Q: The target is D-alanine--poly(phosphoribitol) ligase subunit 2 from Burkholderiales, and the binder is an antibody Fv.

Target sequence: MTTPAEIEQQLIALIQSAILKKVDPEVPLLESGLLDSVAAVELMLAIESRFGCTVPITEAQEHLYSVRTLTDFVVANAA

Starting design: VH: EVQLQESGPSLVKPSQTLSLTCSVTGDDPEEIFWSWIRKFPGNKLEYMGYILFERFAIYHPSLKSRISITRDTSKNQHYLQLSSVTTEDTATYYCANLSRDYWGEGTLVTVSA VL: DIVLTQSPATLSVTPGDSVSLSCRASQSIKNHLHWYQQKSHESPRLLIKYVSELESGIPSRFSGSGSGTDFTLSINSVETEDFGMYFCQQTKGLTLTFGGGTKLEIK

Backbone model:
């Protein structure tokens, strides 16, 4: 059983490998410029592949706001 | 308060390119999802397409060969170009952000000889 | 892409009647189905998101139900302000689509 803390750790690892920088869970990923548009799309695809859930296009900005908001999405939607 | 306003010609001749601009004003958070939607005279809505992150445009398949949606974030504007129009393209055109339920007032474009 | 089929095309009713509008998806869209209302000379507005979540400011006489491929918008005791067009819209796919619409008109 995968806990929310384990999911957050996996997301941190995914994001850090994509942007090659350390990331705090509360940092605004898009607004800070840490996550550019290409990395954002690649992250959404990686989440689908790893957790079996698809970030809806109309919800992308909300969920990609930070690692914490993205963790909440994956916790609620993982199969 | 965020406001969306469509601008462009109200009359276009067949075979020409329809070009519209959506201008977004007000307290404007950094939104990444911008759309064009049209309503035909028979009250049908068509989601023409959207642009995500200034870069990834997705279009309705029936329009794919004729449509372009682009965005200039520095001006807070996004644009529609629809080439080779016919009278069947006569519609009210809306710009929108459906993640926030933001809609422009719509602009009627008539395609007529 | 995902096709949404709305029925009936037109509903003619008297104020006070209760009605149901149908939307059927060509493939499962889970709960990614939303309902919009458009009155004459107005822009569309969101009524219900995610099948059954009523938007703020929308009267409680509106409700939604369904899942997967079959969805219903219900209006209990139609009021004169409710006449107009109703559209379902899906966000499951990359290509976003509207249904063909149902016109709610006075009998």
């Amino acid at each position: 059983m995968t806990t929310p803390a384990e999911i957050e750790q996996q997301l941190i690892a995914l994001i850090q490998s994509a942007i090659l920088k350390k990331v705090d869970p509360e940092v605004p990923l898009l607004e800070s410029g840490l996550l550019d548009s290409v990395a954002a799309v690649e992250l959404m695809l990686a989440i689908e592949s790893r957790f079996g859930c698809t970030v809806p296009i109309t919800e992308a900005q909300e969920h990609l706001y930070s690692v914490r908001t993205l963790t909440d999405f994956v916790v609620a939607n993982a199969a | 308060e965020v406001q969306l306003q469509e601008s462009g010609p109200s009359l276009v001749k067949p075979s020409q390119t329809l070009s519209l601009t959506c201008s977004v004003t007000g307290d404007d958070p950094e939104e990444i999802f911008w759309s064009w939607i049209r309503k035909f005279p028979g009250n049908k809505l068509e989601y023409m397409g959207y642009i995500l992150f200034e870069r990834f445009a997705i279009y309705h398949p029936s329009l794919k060969s004729r449509i372009s949606i682009t965005r200039d974030t520095s001006k807070n504007q996004h644009y529609l170009q629809l080439s080779s129009v016919t009278t069947e393209d006569t519609a009210t055109y809306y710009c929108a952000n459906l993640s926030r339920d933001y809609w422009g007032e719509g602009t009627l474009v008539t395609v007529s000889a | 892409d995902i096709v949404l089929t709305q029925s009936p095309a037109t509903l003619s009713v008297t104020p006070g009647d209760s009605v149901s509008l149908s939307c059927r998806a060509s493939q499962s869209i889970k709960n990614h189905l939303h309902w919009y209302q458009q009155k004459s000379h107005e822009s569309p507005r969101l009524l219900i998101k995610y099948v059954s979540e009523l938007e703020s400011g929308i009267p409680s006489r509106f409700s939604g139900s369904g899942s997967g491929t079959d969805f219903t918008l219900s209006i209990n005791s139609v009021e004169t302000e409710d006449f107009g067009m109703y559209f379902c819209q899906q966000t499951k796919g990359l290509t976003l689509t509207f249904g063909g619409g149902t016109k709610l008109e006075i009998k």

How does this design sit on the target?

A: Every structure and outcome here comes from computation, not experiment. Numbering runs sequentially along each chain, with HC and LC marking the binder's heavy and light chains. HC Phe33, Tyr50 and Leu52 gather with LC Leu94 around target Ile57, while HC Phe53 and Phe56 lie against the target helix bearing Ser37 and Val41. The backbones of HC Glu30 and Ile32 hydrogen-bond to target Gln61, and LC Tyr50 bonds to target Glu59. This is the initial template, meaning the best design so far, from which each mutant is made and against which it is judged.

Q: What happens with HC p.Leu52His, HC p.Phe56Tyr and LC p.Leu96Ala?

A: HC Leu52 rests on target Ile57, HC Phe56 covers target Ser37, Val38 and Val41, and LC Leu96 grazes target Thr58. The predicted effect is negative. No reliable pose emerges, so a loss of nonpolar packing is only a possible cause.

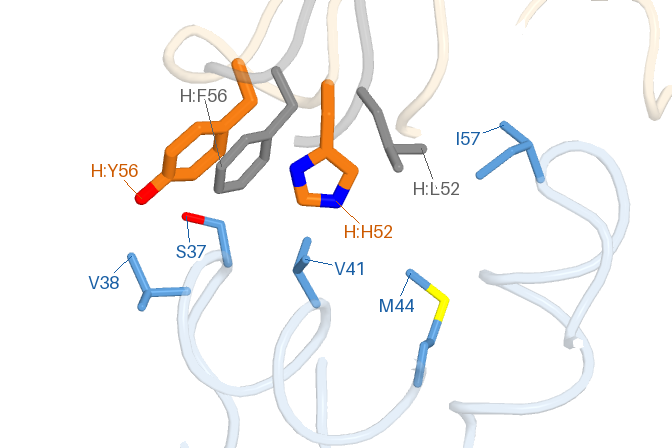
HC p.Phe56Tyr and p.Leu52His are overlaid on the template's pose, with old side chains gray, new ones orange, and target Ser37, Val38, Val41, Met44 and Ile57 blue. In every panel, a dashed line is a polar contact in that particular model; the text follows the consensus of the predictions, so the two can differ.

Q: And HC p.Glu31Val, HC p.Leu52Glu and LC p.Tyr50Ile?

A: HC Glu31 brushes target Gln61, HC Leu52 meets target Ile57, and LC Tyr50 bonds to target Glu59. This mutant is expected to be a weaker binder. Its placement is uncertain, but a charge beside target Ile57 and the loss of the tyrosine hydroxyl could both be costly.

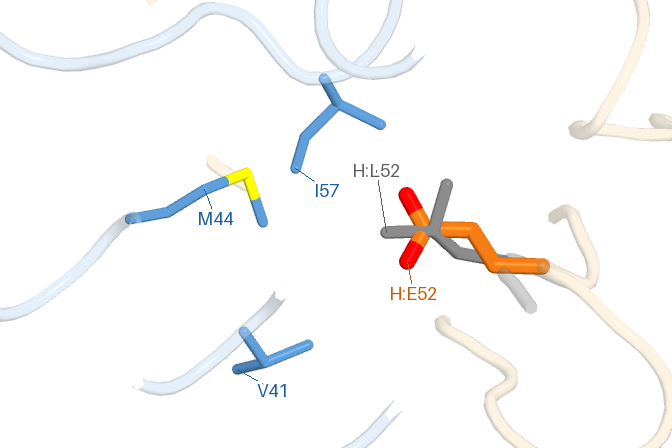
HC p.Leu52Glu is overlaid on the template's pose near target Val41, Met44 and Ile57.

Q: What about HC p.Tyr50Ile, HC p.Ser99Gly and LC p.Tyr50Val?

A: The original residues touch target Ile57, Thr58 and Glu59, respectively. Together the mutations are predicted to impair binding. There is no dependable pose to inspect, though shrinking all three side chains may leave that target loop poorly covered.

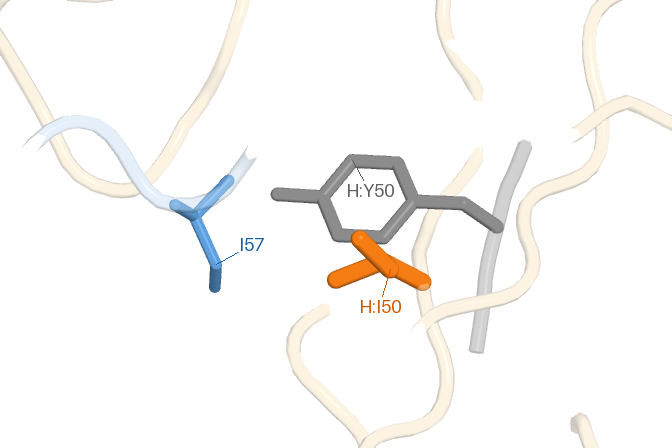
HC p.Tyr50Ile is shown beside target Ile57.

Q: How does HC p.Ile32Leu fare?

A: HC Ile32, in CDR-H1, leans on target Gln61 and bonds to it through the backbone. The mutation is predicted to improve binding, and this mutant becomes the template. Leucine keeps both contacts. HC Phe53 gains target Ala60, Gln61 and Leu64, while HC Phe56 leaves target Ser37 and Val38, and LC Thr91 leaves target Thr58. Moving the side chain's branch point may let the neighboring loops settle differently.

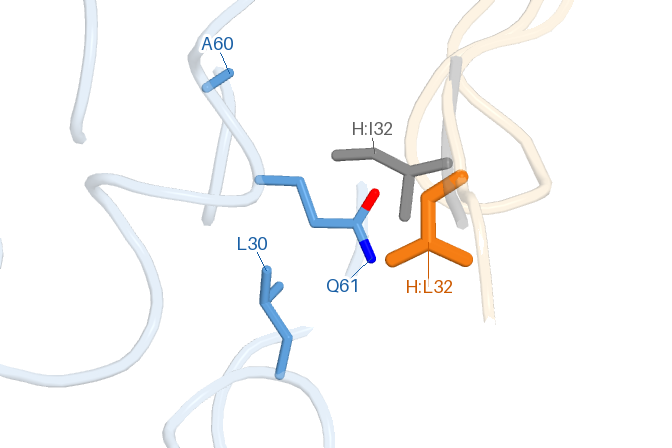
HC p.Ile32Leu appears with target Leu30, Ala60 and Gln61.

Q: What does HC p.Ser99Asn do?

A: HC Ser99, in CDR-H3, sits against target Thr58. Asparagine is predicted to destabilize the complex. It keeps that contact and adds a hydrogen bond to the same residue's backbone, so the contacts do not explain the result.

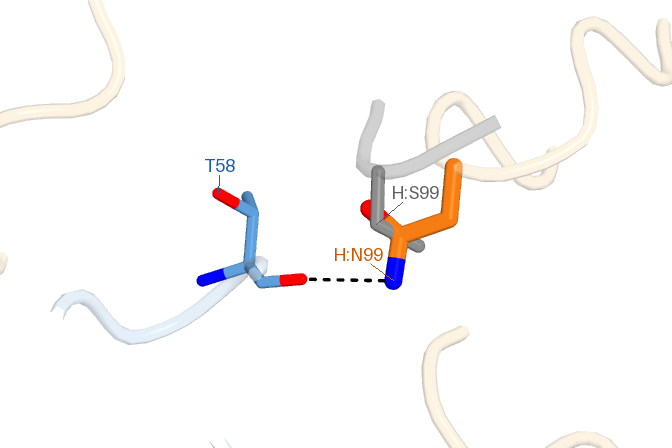
HC p.Ser99Asn is drawn beside target Thr58.

Q: Suppose HC p.Arg55Asn, HC p.Ile58Leu and LC p.Leu94Met come together?

A: HC Arg55 hardly reaches target Ser37, HC Ile58 has no lasting contact, and LC Leu94 rests on target Ile57. This mutant is expected to be a stronger binder, and all three mutations carry forward. HC Asn55 bonds to target Ser37 through both side chain and backbone, and the HC Glu54 backbone joins in. LC Met94 stays on target Ile57, and HC Leu58 remains unengaged. A short amide plausibly suits the serine hydroxyl, though its contribution is not isolated.

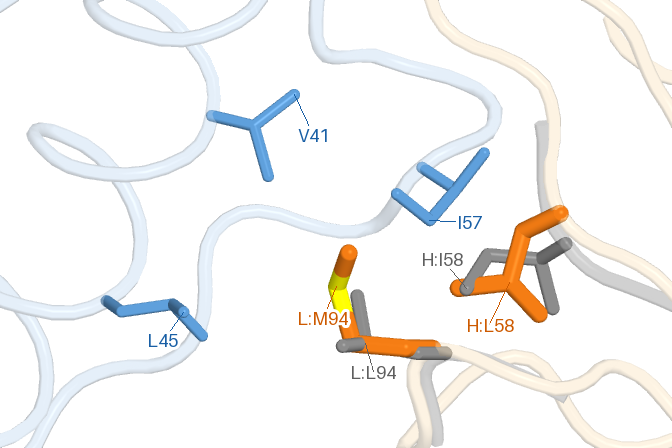
LC p.Leu94Met and HC p.Ile58Leu appear with target Val41, Leu45 and Ile57.

Q: What about HC p.Glu31Tyr, p.Tyr50Trp and p.Leu52Val?

A: HC Glu31 skims target Gln61, while HC Tyr50 and Leu52 both press on target Ile57. The predicted effect is strongly negative. No trustworthy pose results; enlarging one side chain while shortening its neighbor may spoil the fit around that isoleucine.

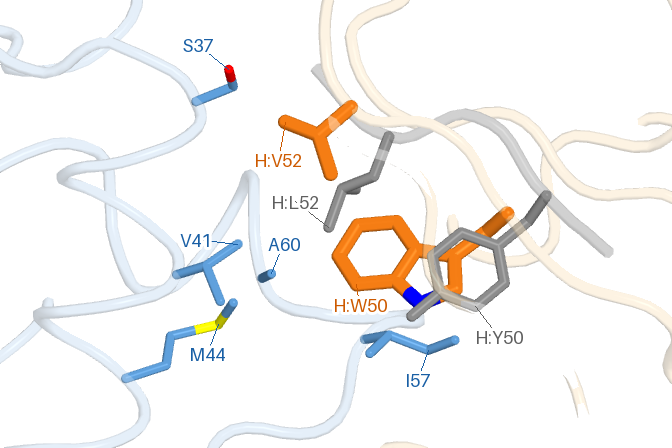
HC p.Leu52Val and p.Tyr50Trp are shown near target Val41, Met44, Ile57 and Ala60.

Q: And HC p.Tyr50Ala with HC p.Phe53Tyr?

A: HC Tyr50 contacts target Ile57, and HC Phe53 nestles among target Leu30, Ser37, Ala40, Ala60 and Gln61. The pair is predicted to impair binding severely. The mutant cannot be placed with confidence. Removing one ring and adding a hydroxyl to another in largely nonpolar surroundings could each contribute.

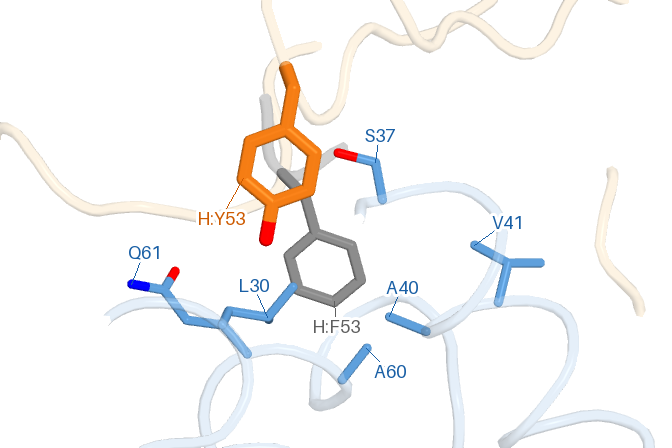
HC p.Phe53Tyr is overlaid on the template's pose among target Leu30, Ser37, Ala40, Ala60 and Gln61.

Q: What follows from HC p.Glu30Gln?

A: HC Glu30 bonds to target Gln61 through its backbone and lies near the like charge of target Glu31. The predicted effect is neutral, so the template stays. Glutamine keeps the bond and removes the charge, which suggests that the repulsion costs little.

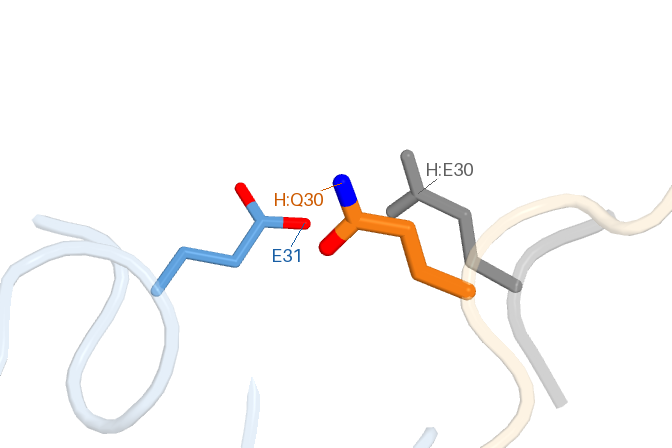
HC p.Glu30Gln is drawn beside target Glu31.

Q: How about HC p.Asn55Leu, HC p.Phe56Leu and LC p.Lys30Asp?

A: HC Asn55 bonds to target Ser37, HC Phe56 covers target Val41, and LC Lys30 just reaches target Gly52. The combination is predicted to destabilize the complex greatly. The leucines still touch the same partners, but the bonds from HC positions 54 and 55 to target Ser37 disappear. LC Asp30 makes no stable contact, and LC Lys92 loses its links to target Glu48 and Thr54. Losing polar contacts on both chains is the likely cause.

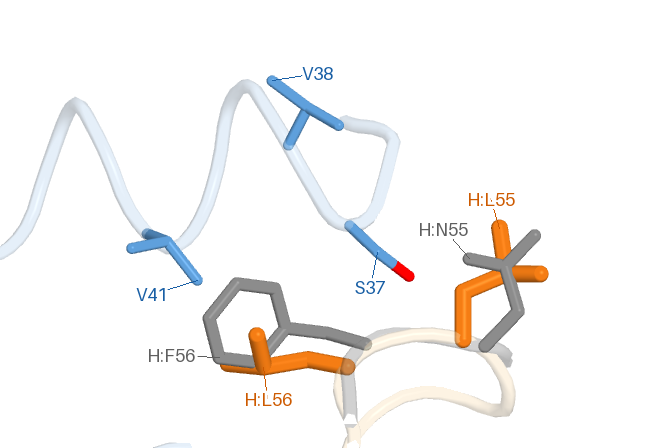
HC p.Phe56Leu and p.Asn55Leu appear with target Ser37, Val38 and Val41.

Q: What does HC p.Tyr50Thr do alone?

A: The tyrosine, in CDR-H2, lies against target Ile57. This mutant is expected to be a much weaker binder. Threonine still touches that isoleucine, now joined by HC Leu58, but the pose shifts. HC Phe33 trades target Thr58 for Ala60 and Gln61, both of which HC Phe53 loses. The tyrosine's shape probably helps orient the binder, consistent with the combined mutants carrying isoleucine, tryptophan or alanine here.

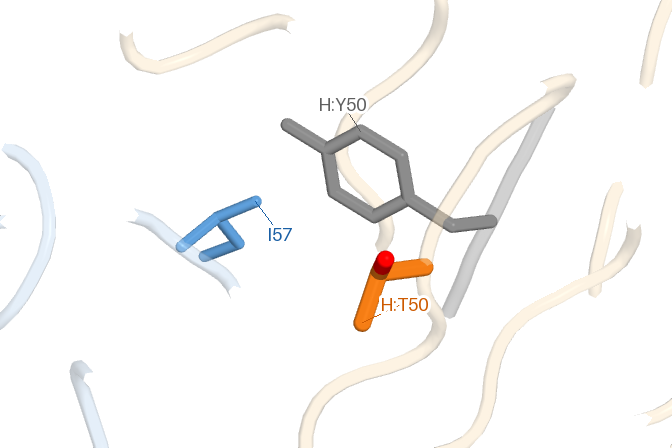
HC p.Tyr50Thr is shown beside target Ile57.

Q: And LC p.Lys92Arg?

A: LC Lys92, in CDR-L3, forms a salt bridge with target Glu48 and a hydrogen bond with target Thr54. Predicted binding is about the same, and the template is retained. Arginine loses both interactions and only grazes target Thr54, so they may contribute little overall.

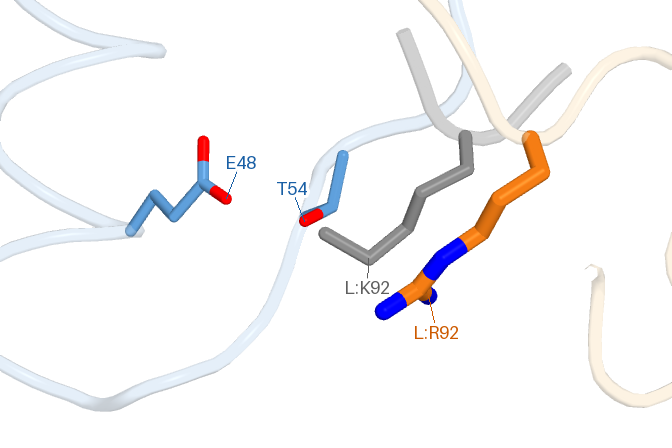
LC p.Lys92Arg appears with target Glu48 and Thr54.

Q: What happens with HC p.Leu52Phe and LC p.Gly93Asp?

A: HC Leu52 rests on target Ile57, which LC Gly93 scarcely touches. The pair is predicted to stabilize the complex and enters the template. HC Phe52 spans target Ile57 and Ala60, while LC Asp93 has no persistent contact. HC Phe53 exchanges target Ala40, Ala60 and Gln61 for Asp36, and the HC Glu54 side chain bonds to target Ser37 at both backbone and hydroxyl. The larger ring probably fills the nonpolar patch better, although neither mutation is assessed alone.

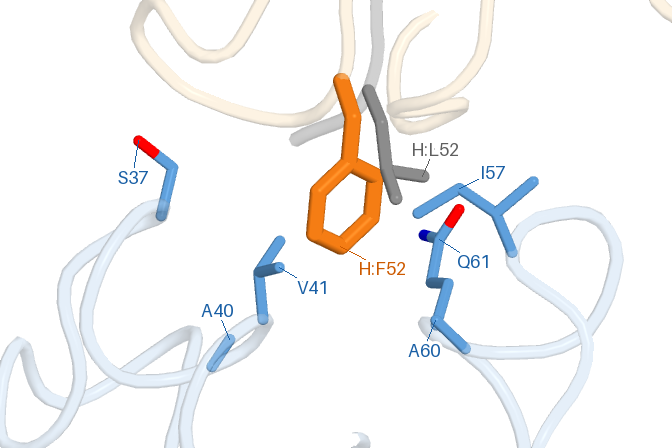
HC p.Leu52Phe is drawn among target Ser37, Ala40, Val41, Ile57, Ala60 and Gln61.

Q: How does HC p.Glu30Phe fare?

A: HC Glu30 makes its backbone bond to target Gln61. Essentially no change in binding is predicted, so glutamate stays. Phenylalanine gives up the bond and lies against target Glu31, while HC Leu32 gains target Leu30. The gains and the loss may cancel.

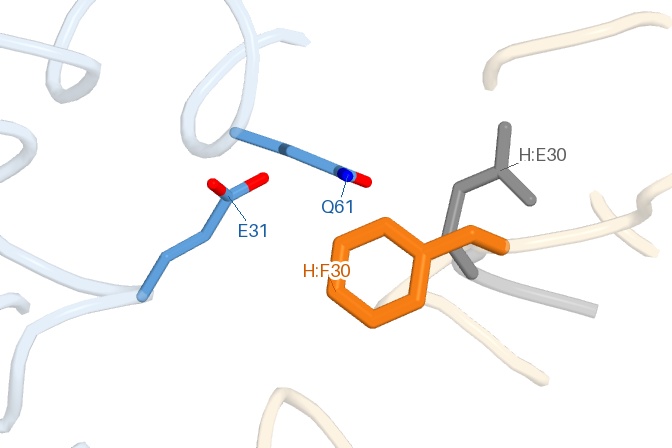
HC p.Glu30Phe appears with target Glu31 and Gln61.

Q: What about HC p.Glu54Asp?

A: HC Glu54 lies along target Asp36 and bonds to target Ser37. The predicted effect is strongly negative. Aspartate keeps those bonds, but its charge sits close to target Asp36. HC Asn55 loses its bond to target Ser37, and HC Phe52 and Phe56 move onto that serine, leaving target Ala60 and Val41, respectively. Glutamate's extra methylene probably lets it reach the serine while keeping the two acids apart.

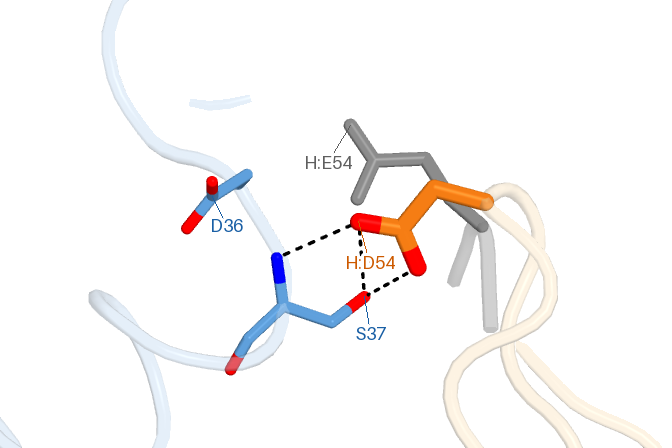
HC p.Glu54Asp is shown beside target Asp36 and Ser37.

Q: Suppose the mutant carries HC p.Phe53Leu, LC p.Thr91Ile and LC p.Leu96Tyr?

A: HC Phe53 covers target Leu30, Asp36 and Ser37, LC Thr91 brushes target Pro56 and Thr58, and LC Leu96 meets target Ile57. A much weaker binder is expected. The pose is unresolved, leaving the lost HC ring and crowding in CDR-L3 as conjectures.

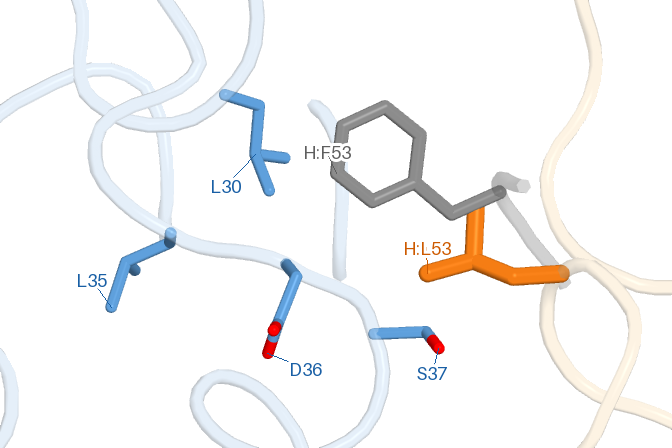
HC p.Phe53Leu appears with target Leu30, Leu35, Asp36 and Ser37.

Q: And HC p.Phe53Tyr, LC p.His32Tyr and LC p.Lys92Tyr?

A: HC Phe53 covers that same patch, LC His32 rests on target Pro56, and LC Lys92 engages target Glu48 and Thr54. These mutations are predicted to impair binding. HC Tyr53 bonds to the target backbone at Leu30 and Leu35, and LC Tyr32 does so at Thr54. LC Tyr92 touches target Thr54 but loses lysine's polar interactions. Since arginine loses those without penalty, the cost may lie in accommodating bulk or burying hydroxyls; the contacts do not settle it.

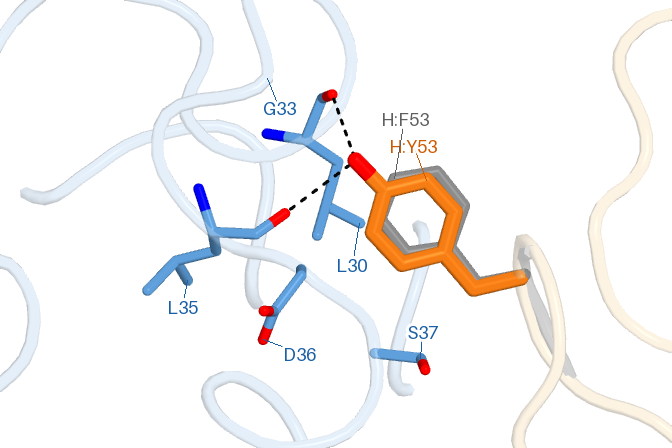
HC p.Phe53Tyr is drawn among target Leu30, Gly33, Leu35, Asp36 and Ser37.

Q: Which design comes out best overall?

A: It carries HC p.Ile32Leu, p.Leu52Phe, p.Arg55Asn and p.Ile58Leu, with LC p.Gly93Asp and p.Leu94Met. It is expected to be a much stronger binder than the starting design, and its interface is modelled with confidence.

Final design: VH: EVQLQESGPSLVKPSQTLSLTCSVTGDDPEELFWSWIRKFPGNKLEYMGYIFFENFALYHPSLKSRISITRDTSKNQHYLQLSSVTTEDTATYYCANLSRDYWGEGTLVTVSA VL: DIVLTQSPATLSVTPGDSVSLSCRASQSIKNHLHWYQQKSHESPRLLIKYVSELESGIPSRFSGSGSGTDFTLSINSVETEDFGMYFCQQTKDMTLTFGGGTKLEIK

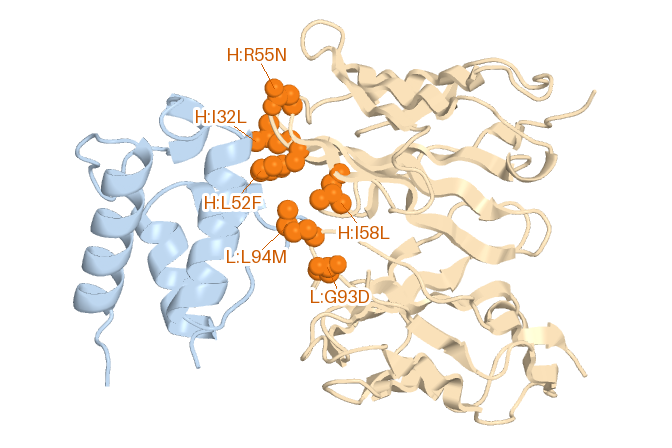
The whole final complex shows the target in pale blue, the binder in pale orange, and side chains that differ from the start as orange spheres.

Q: What does this target want from a binder?

A: The predictions favor a hydrophobic cluster around target Ile57, made of HC Phe33, Tyr50 and Phe52 with LC Met94 and Leu96. The evidence there is clearest for tyrosine at HC 50. At target Ser37 they favor hydrogen bonds from glutamate at HC 54 and asparagine at HC 55, flanked by phenylalanines at HC 53 and 56, although support at HC 52, 53, 55 and 56 comes only from combined mutations. Leucine is preferred to isoleucine at HC 32, and serine suits HC 99 beside target Thr58. HC 30 tolerates glutamine or phenylalanine, and LC 92 tolerates arginine.

The predictions argue against shrinking HC Tyr50, bringing a short acidic side chain close to target Asp36, or stripping target Ser37 of its polar partners. They also caution against enlarging a side chain merely to add a hydrogen bond to the target's backbone.